Mutational analysis of a nanobody designed against a Pseudomonas DUF1652 domain-containing protein

The target is a DUF1652 domain-containing protein from Pseudomonas.

Target sequence: MFLSALELRNIIESSFLPKRCQCTLSPDLSMTVKVFGDHQTDHVDLHVSGIDASHLNGCREINELIAGLRSDLAKQTTSQHYSLRSRAL

Starting nanobody, numbered sequentially along the chain: QVQLVESGGALVQPGGSLRLSCAASGFTFYYSLMRWYRQAPGKEREWVAGMLTTFNIISYEDSVKGRFTISRDDARNTVYLQMNSLKPEDTAVYYCNVLEGGNYWGQGTQVTVSS

This is the structural model for those sequences.
Amino acid sequence: MFLSALELRNIIESSFLPKRCQCTLSPDLSMTVKVFGDHQTDHVDLHVSGIDASHLNGCREINELIAGLRSDLAKQTTSQHYSLRSRAL
Amino acid sequence: QVQLVESGGALVQPGGSLRLSCAASGFTFYYSLMRWYRQAPGKEREWVAGMLTTFNIISYEDSVKGRFTISRDDARNTVYLQMNSLKPEDTAVYYCNVLEGGNYWGQGTQVTVSS
């Protein structure tokens, strides 16, 4: 991996500002990302674990990761909202 | 060929300000991860700040947040590091870096913060 754990964590956490984001990277290069909601300190809007950071070798891979996480955040927030309304689905 | 040339390092007093420049060529600047590192005597090189140009994502190491600002001039393919409220612990050789299928480094520029 061409990025330090510190640098990668800071890039990912900065990708979701102003939302608070916690990124952790284990020694085996497994990464977990939590993005928190604006209204509650403990509410987690996105929780993705098991991200393989070992293949983040350049700008393209990092861009793709960030775009995917941002897409997942939008889907989870939207799905949670509609699920509460629809109940039957 | 990737080339990075840092400039702007100087001797400054504590509390002073300094702007470093990194002129870049040989890669697609608008689609890059540009970074600043520093190395103090007897210490390992440490990451200071980064810019993912594609999404304009800017990140800082905790000890420089609020004091250092990374920015860019796309017309000149140049990245800047504005350093304010400088402290003696900021004394180091500052390196520009780009992640482009591997790490590419400039020659470094010396910043010394001393009374």
């Amino acid at each position: 991996m061409f990025l330090s754990a510190l640098e990668l964590r800071n890039i990912i956490e900065s990708s979701f500002l102003p939302k608070r984001c916690q990124c952790t990277l284990s020694p085996d290069l497994s990464m977990t990302v939590k993005v928190f909601g604006d209204h509650q300190t403990d509410h987690v809007d996105l929780h993705v674990s098991g991200i393989d950071a070992s293949h983040l070798n350049g700008c393209r891979e990092i861009n793709e990761l960030i775009a995917g996480l941002r897409s997942d955040l939008a889907k989870q927030t939207t799905s949670q909202h509609y699920s509460l309304r629809s109940r039957a689905l | 060929q990737v080339q990075l040339v840092e400039s702007g390092g100087a001797l400054v007093q504590p509390g002073g300000s300094l702007r470093l420049s990194c002129a870049a060529s040989g890669f697609t600047f608008y689609y890059s991860l540009m970074r600043w590192y520093r190395q103090a005597p007897g210490k390992e090189r440490e990451w200071v700040a980064g810019m993912l140009t594609t999404f304009n994502i800017i990140s800082y190491e905790d000890s420089v947040k609020g004091r250092f600002t990374i920015s860019r001039d796309d017309a000149r393919n140049t990245v800047y590091l504005q350093m304010n409220s400088l402290k003696p612990e900021d004394t180091a050789v500052y390196y520009c870096n780009v992640l482009e299928g591997g790490n590419y480094w400039g020659q470094g520029t010396q910043v010394t913060v001393s009374s």

All structures and effects on binding described here are predicted by computation, and none has been measured.

1. L99V+N103S ranks worse than the starting design, which is the first incumbent. Both positions lie in the binder's CDR3. Leu99 rests against target loop residues Phe2, Leu3 and Gly58, whereas the shorter Val99 only grazes target Cys59. Asn103 brushes target Phe2, and Ser103 has no stable partner. Lost hydrophobic contact is a plausible cause, although the pair does not separate the two mutations. Neither is kept.

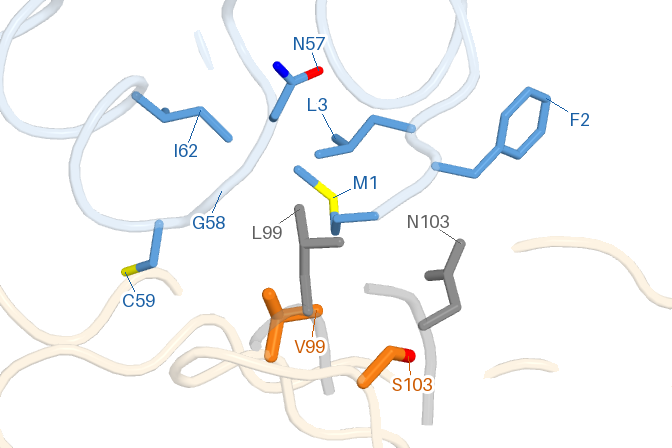
L99V+N103S near target Phe2, Leu3, Gly58 and Cys59, with old side chains in gray, new ones in orange and target residues in blue. In every panel, a dashed line is a polar contact in that particular model; the text counts only contacts that most of the models share.

2. With L52H+F55T, predicted affinity falls sharply. In the incumbent, CDR2 residues Leu52 and Phe55 both lie against target Asn63, and Phe55 also covers Ile66 on the same helix. Histidine and threonine make this nonpolar patch more polar, and threonine is much smaller than the ring it replaces. The variant cannot be placed reliably on the target, so its contacts are unknown. It is discarded.

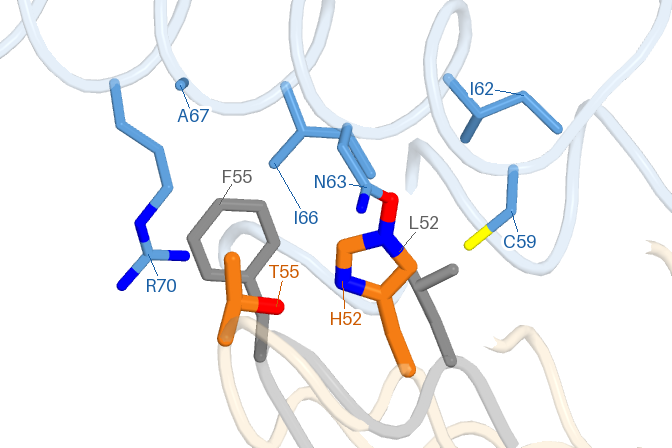
L52H+F55T beside target Ile62, Asn63, Ile66 and Arg70.

3. L99V alone is expected to reduce affinity. Val99 gives up the close fit of leucine with target Phe2, Leu3 and Gly58, and only skims Asn57, Gly58 and Cys59. Binder Leu52 gains contact with target Cys59, as does binder Asn103 with Phe2, but these gains evidently do not compensate. Valine is one carbon shorter and probably lacks the reach for these loops, which could also account for variant 1. Leu99 stays.

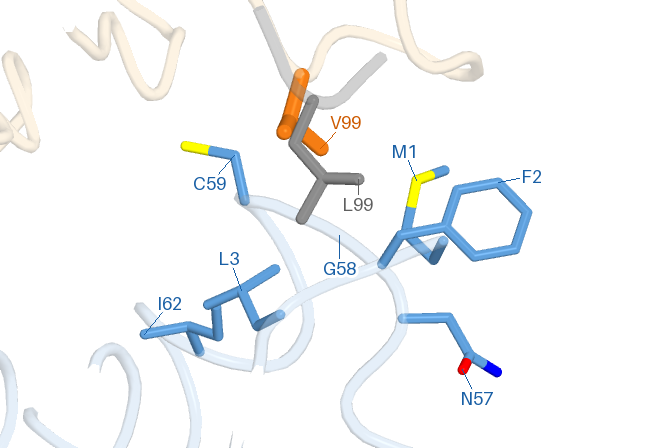
L99V among target Phe2, Leu3, Asn57, Gly58 and Cys59.

4. Predicted affinity is much lower for R35L+L99H. The incumbent's Arg35, in CDR1, lies alongside target Glu7 and forms a salt bridge with it, which leucine cannot do. The second mutation puts a polar ring where Leu99 meets target Phe2 and Leu3. Either change could be damaging, and no dependable model of the complex emerges to distinguish them. The incumbent stands.

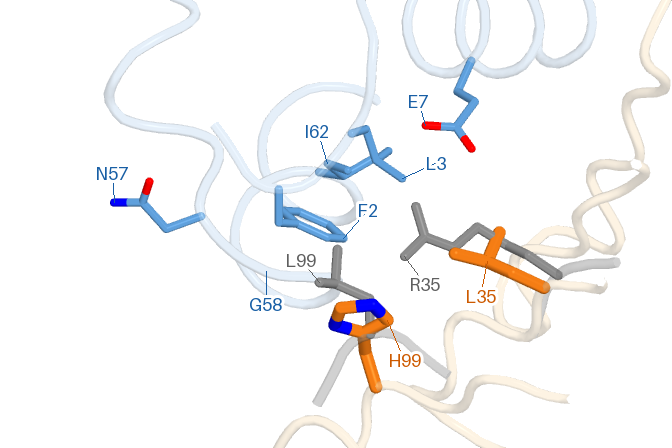
L99H+R35L with target Phe2, Leu3, Glu7 and Gly58.

5. Y31W+S32Y ranks far below the incumbent. Before mutation, CDR1 residue Tyr31 leans on target Arg60, and its neighbor Ser32 makes marginal contact with target Cys59. Both replacements are larger, so crowding at this part of the interface is a reasonable guess. The variant's position on the target is too uncertain to confirm it, and both mutations are dropped.

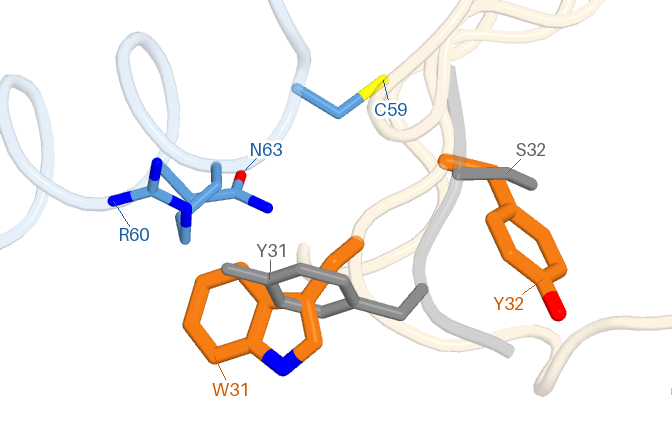
Y31W+S32Y near target Cys59, Arg60 and Asn63.

6. A large fall in predicted affinity accompanies L52Y+S59R. These CDR2 positions face separate stretches of the target, with binder Leu52 against Asn63 and binder Ser59 against Asn10. Tyrosine adds a bulky ring and a hydroxyl, while arginine puts a long, charged chain in place of a very small one. Either may be hard to accommodate against a helix, but the model settles on no trustworthy arrangement. The pair is not retained.

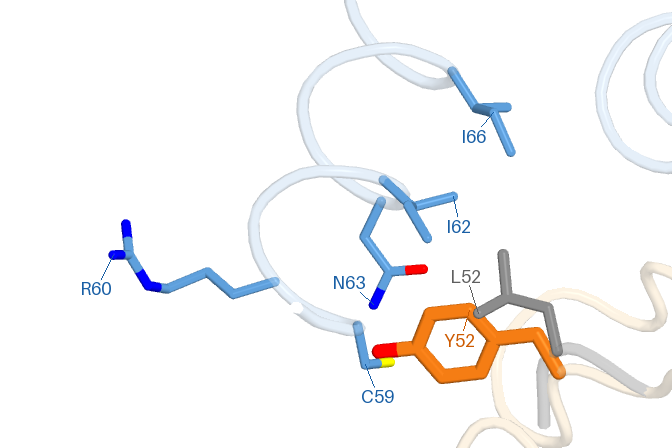
L52Y near target Cys59, Ile62, Asn63 and Ile66, with the variant laid onto the earlier design's pose.

7. For L52F, predicted affinity is lower. Binder Phe52 keeps the contact that leucine makes with target Asn63 and extends to Ile11, Ile62 and Ile66. An aromatic ring would seem to suit these isoleucines, so the contacts do not explain the result. The ring may fit with some strain, and touching more of the target is evidently no guarantee of a better rank. Leu52 remains.

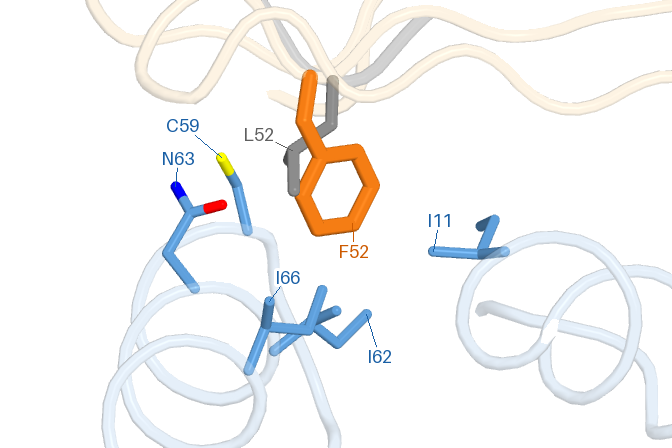
L52F among target Ile11, Ile62, Asn63 and Ile66.

8. L33V+F55Y is expected to reduce affinity greatly. In the incumbent, CDR1 residue Leu33 meets target Ile11, and binder Phe55 covers target Asn63 and Ile66. Although both mutations look conservative, the variant has no well-defined binding mode. Valine may fall short of Ile11, or the tyrosine hydroxyl may be buried without a hydrogen-bonding partner. Their effects cannot be separated, and neither is adopted.

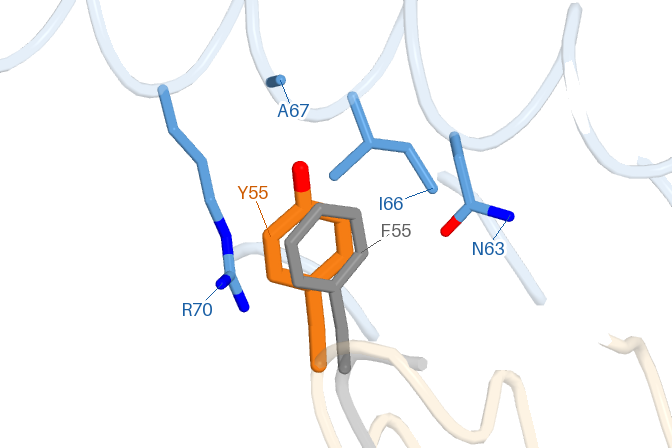
F55Y beside target Asn63, Ile66, Ala67 and Arg70.

9. L99I ranks worse than the incumbent. Binder Ile99 still sits against target Phe2 and Leu3 but loses Gly58. Elsewhere, binder Leu52 gains target Cys59, and binder Arg35 no longer lies as closely along Glu7. Isoleucine matches leucine in size but, like valine, branches next to the backbone. Together with variant 3, this suggests that the site favors the shape of leucine as well as its hydrophobicity. The incumbent is unchanged.

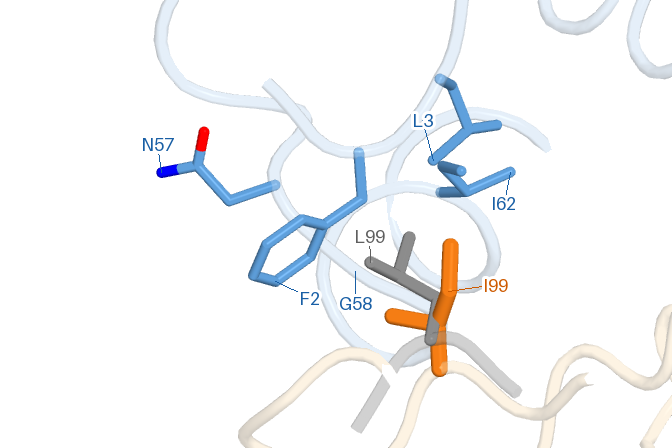
L99I with target Phe2, Leu3, Asn57, Gly58 and Ile62.

10. Predicted affinity drops steeply with Y31S+I57F. Serine removes the binder ring that rests on target Arg60. In CDR2, Ile57 fits against target Ser14, Ser15 and Ile66, bridging two helical stretches, and a rigid phenyl ring may be too large for that space. No reliable complex is obtained, so the loss cannot be assigned to either position. Both mutations are set aside.

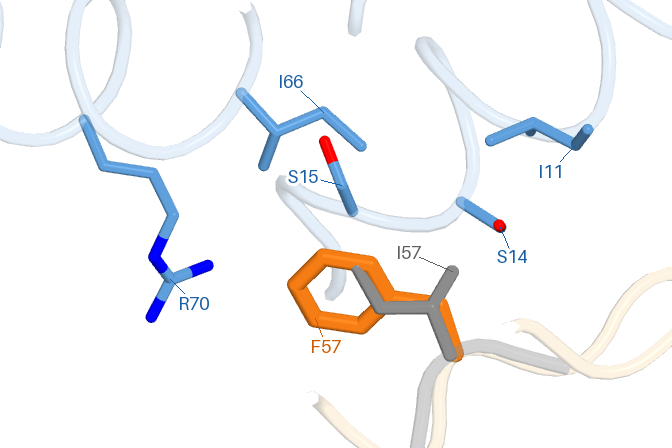
I57F near target Ile11, Ser14, Ser15 and Ile66.

11. I57S+I58S lowers predicted affinity. Serine at binder position 57 removes most of the nonpolar surface that meets target Ser14, Ser15 and Ile66. Binder Ile58 hydrogen-bonds to Ser14 through its backbone, which serine could do in principle, although losing the side chain may unsettle the local structure. The variant's placement is uncertain, leaving both explanations tentative. The two isoleucines are kept.

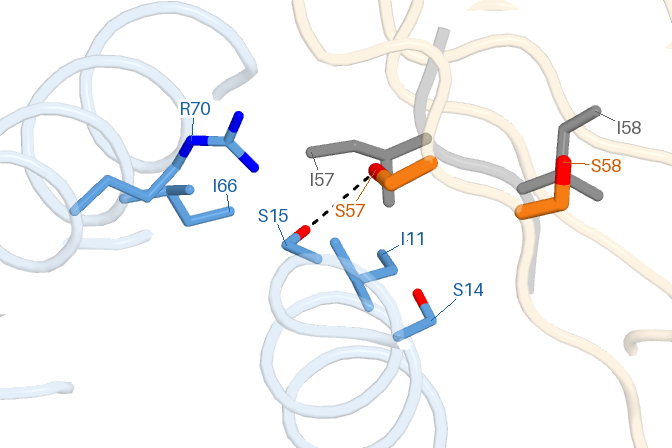
I57S+I58S facing target Ser14, Ser15 and Ile66.

12. F55G ranks far worse. Glycine removes the entire side chain that covers target Asn63 and Ile66, and it also makes the CDR2 backbone more flexible. No convincing docked structure remains. Because this mutation is made alone, it shows that the predicted interface depends strongly on binder Phe55, and it suggests that the changes at this position contribute to the losses in variants 2 and 8. Phe55 is retained.

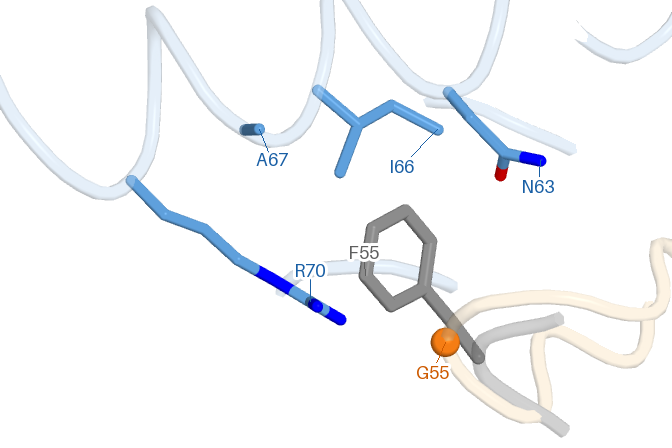
F55G opposite target Asn63, Ile66, Ala67 and Arg70.

13. With N103S alone, predicted affinity rises. Binder Asn103 has only glancing contact with target Phe2, whereas Ser103 settles against it, and binder Leu52 gains contact with target Ile62. The smaller side chain may let CDR3 approach the aromatic ring without burying a polar amide. This result points to L99V as the liability in variant 1. The N103S design becomes the incumbent.

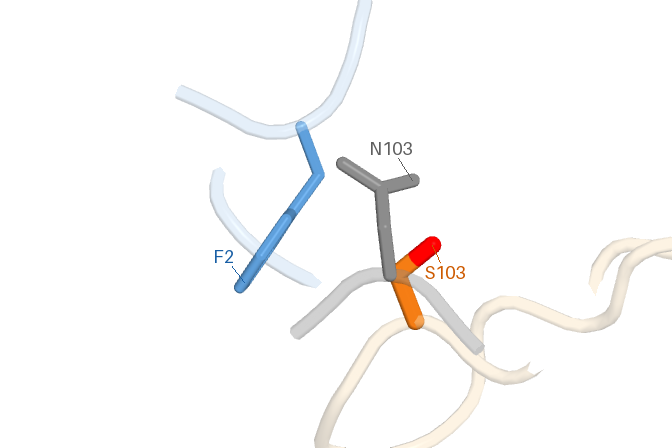
N103S next to target Phe2.

14. T54H+L99V ranks below the new incumbent. In CDR2, Thr54 hydrogen-bonds to target Asn63, which His54 merely brushes. Val99 holds on to target Phe2 and Gly58 but loses Leu3. Binder Leu33 picks up Leu3, while binder Leu52 parts from Ile62. Since L99V is unfavorable by itself, it may account for the decline, and the effect of His54 is unresolved. Neither mutation is carried forward from this variant.

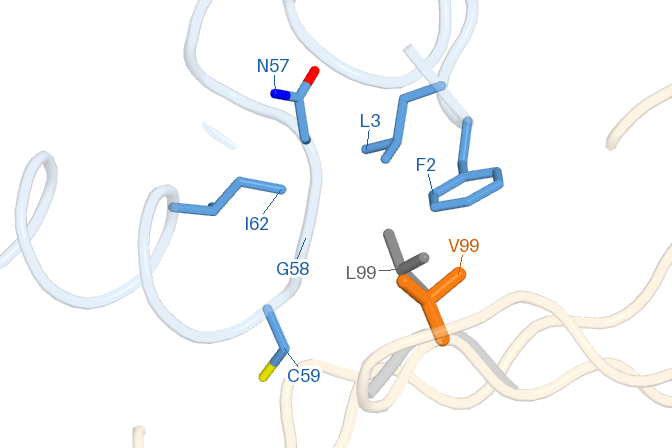
L99V beside target Phe2, Leu3, Gly58 and Cys59.

15. R35S+S103D is expected to reduce affinity. The incumbent's Arg35 forms a salt bridge with target Glu7 and a hydrogen bond to the backbone of target Phe2. The variant binds in a different modelled orientation, where Ser35 hydrogen-bonds to target Asn63 and Asp103, away from Phe2, lightly touches Arg70. The shift suggests that Arg35 helps set the orientation, although a new negative charge at binder position 103 could also contribute. The incumbent is kept.

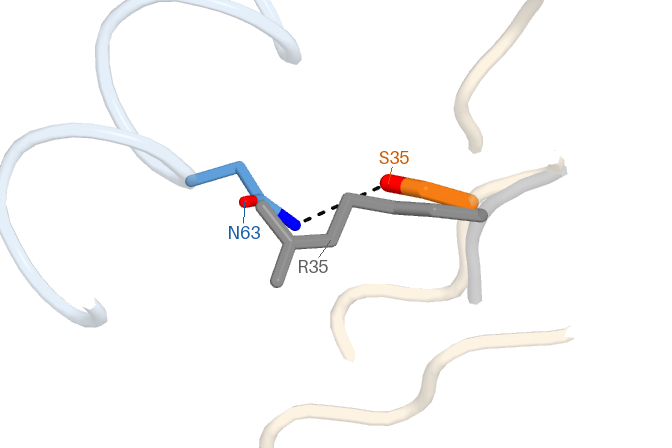
R35S near target Asn63, with the old binder laid onto the new pose.

16. Predicted affinity is higher for Y31D+T54H. In this incumbent, binder Tyr31 only grazes target Cys59, and Asp31 is similarly loose against Cys59 and Asn63. His54 again gives up the hydrogen bond of threonine to Asn63, and binder Leu52 loses target Ile62. These contacts do not explain the gain. Aspartate might benefit from nearby target Arg60, but no salt bridge is seen and neither mutation is tested alone. Both join Ser103 in the new incumbent.

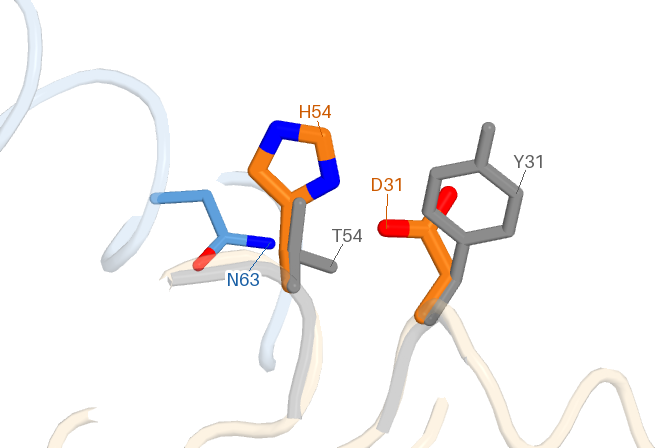
T54H+Y31D around target Asn63.

17. S59T+G101S is expected to enhance affinity. Binder Thr59 keeps the contact of serine with target Asn10 and also reaches Ile11, plausibly through its added methyl group. In CDR3, Gly101 skims target Phe2 and Asn57, and Ser101 skims only Asn57. The surrounding interface adjusts: binder Leu52 moves from Asn63 to Ile62, Phe55 gains Arg70, and binder Glu100 forms a backbone-to-backbone hydrogen bond with target Cys59. Binder Leu99 loses Leu3, and Arg35 lies less closely along Glu7 while keeping its salt bridge. The gain cannot be divided between the mutations, and both are retained.

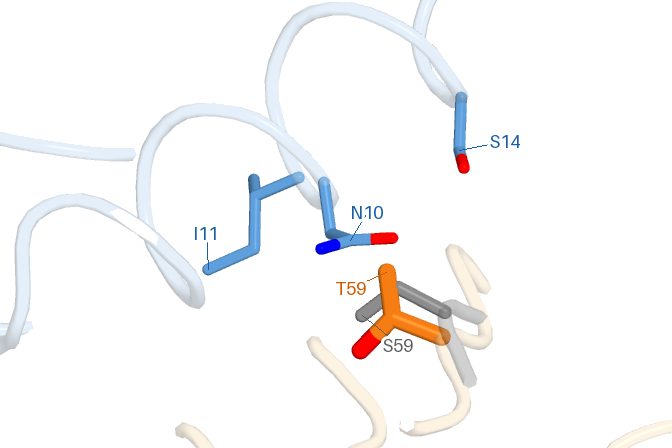
S59T beside target Asn10, Ile11 and Ser14.

The best design overall is variant 17, which carries Y31D+T54H+S59T+G101S+N103S. It ranks far better than the starting nanobody, and its interface is predicted with confidence.

Final sequence: QVQLVESGGALVQPGGSLRLSCAASGFTFYDSLMRWYRQAPGKEREWVAGMLTHFNIITYEDSVKGRFTISRDDARNTVYLQMNSLKPEDTAVYYCNVLESGSYWGQGTQVTVSS

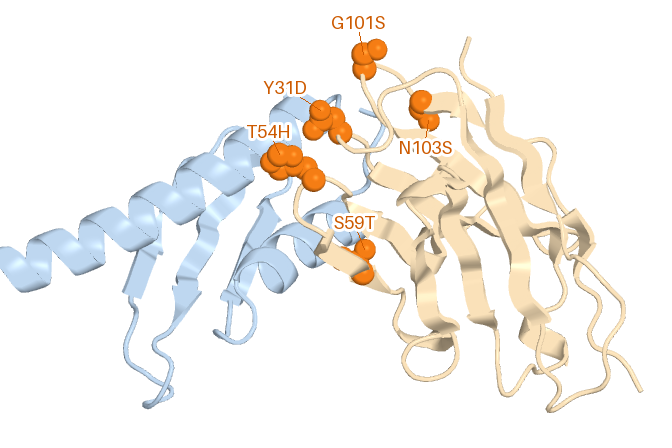
The whole final complex, with the target in pale blue, the binder in pale orange and the side chains that differ from the start as orange spheres.

The predictions favor a binder that covers the target's helical surface with closely fitted nonpolar side chains and supplies polar partners for Glu7. On one helical stretch, target Glu7 takes a salt bridge from binder Arg35 and a hydrogen bond from framework Tyr37, while framework Trp47 covers target Leu6, Glu7 and Asn10. The two framework residues are never varied, so their importance is inferred from contacts alone. Binder Leu33 meets target Ile11, and a small residue, threonine in the best design, suits binder position 59 against Asn10 and Ile11.

On the other helical stretch, the models favor phenylalanine at binder position 55, across target Asn63, Ile66, Ala67 and Arg70, and leucine at position 52, against Ile62. Binder Ile57 links target Ile66 with Ser14 and Ser15. At the target's loops, the preferred CDR3 has Leu99 against Phe2 and Gly58 and a small, neutral Ser103 against Phe2, with the backbone of binder Glu100 bonded to neighboring target Cys59. Binder positions 31 and 54 accept aspartate and histidine together, so neither the original tyrosine ring nor the threonine hydrogen bond appears essential.

The clearest changes to avoid, each predicted to be unfavorable alone, are removing the Phe55 side chain, enlarging Leu52 to phenylalanine, and replacing Leu99 with valine or isoleucine. Evidence from paired mutations also argues, less firmly, against losing the charge of Arg35, shortening Leu33, changing the size of Ile57, or adding bulk at binder positions 31, 32 and 59.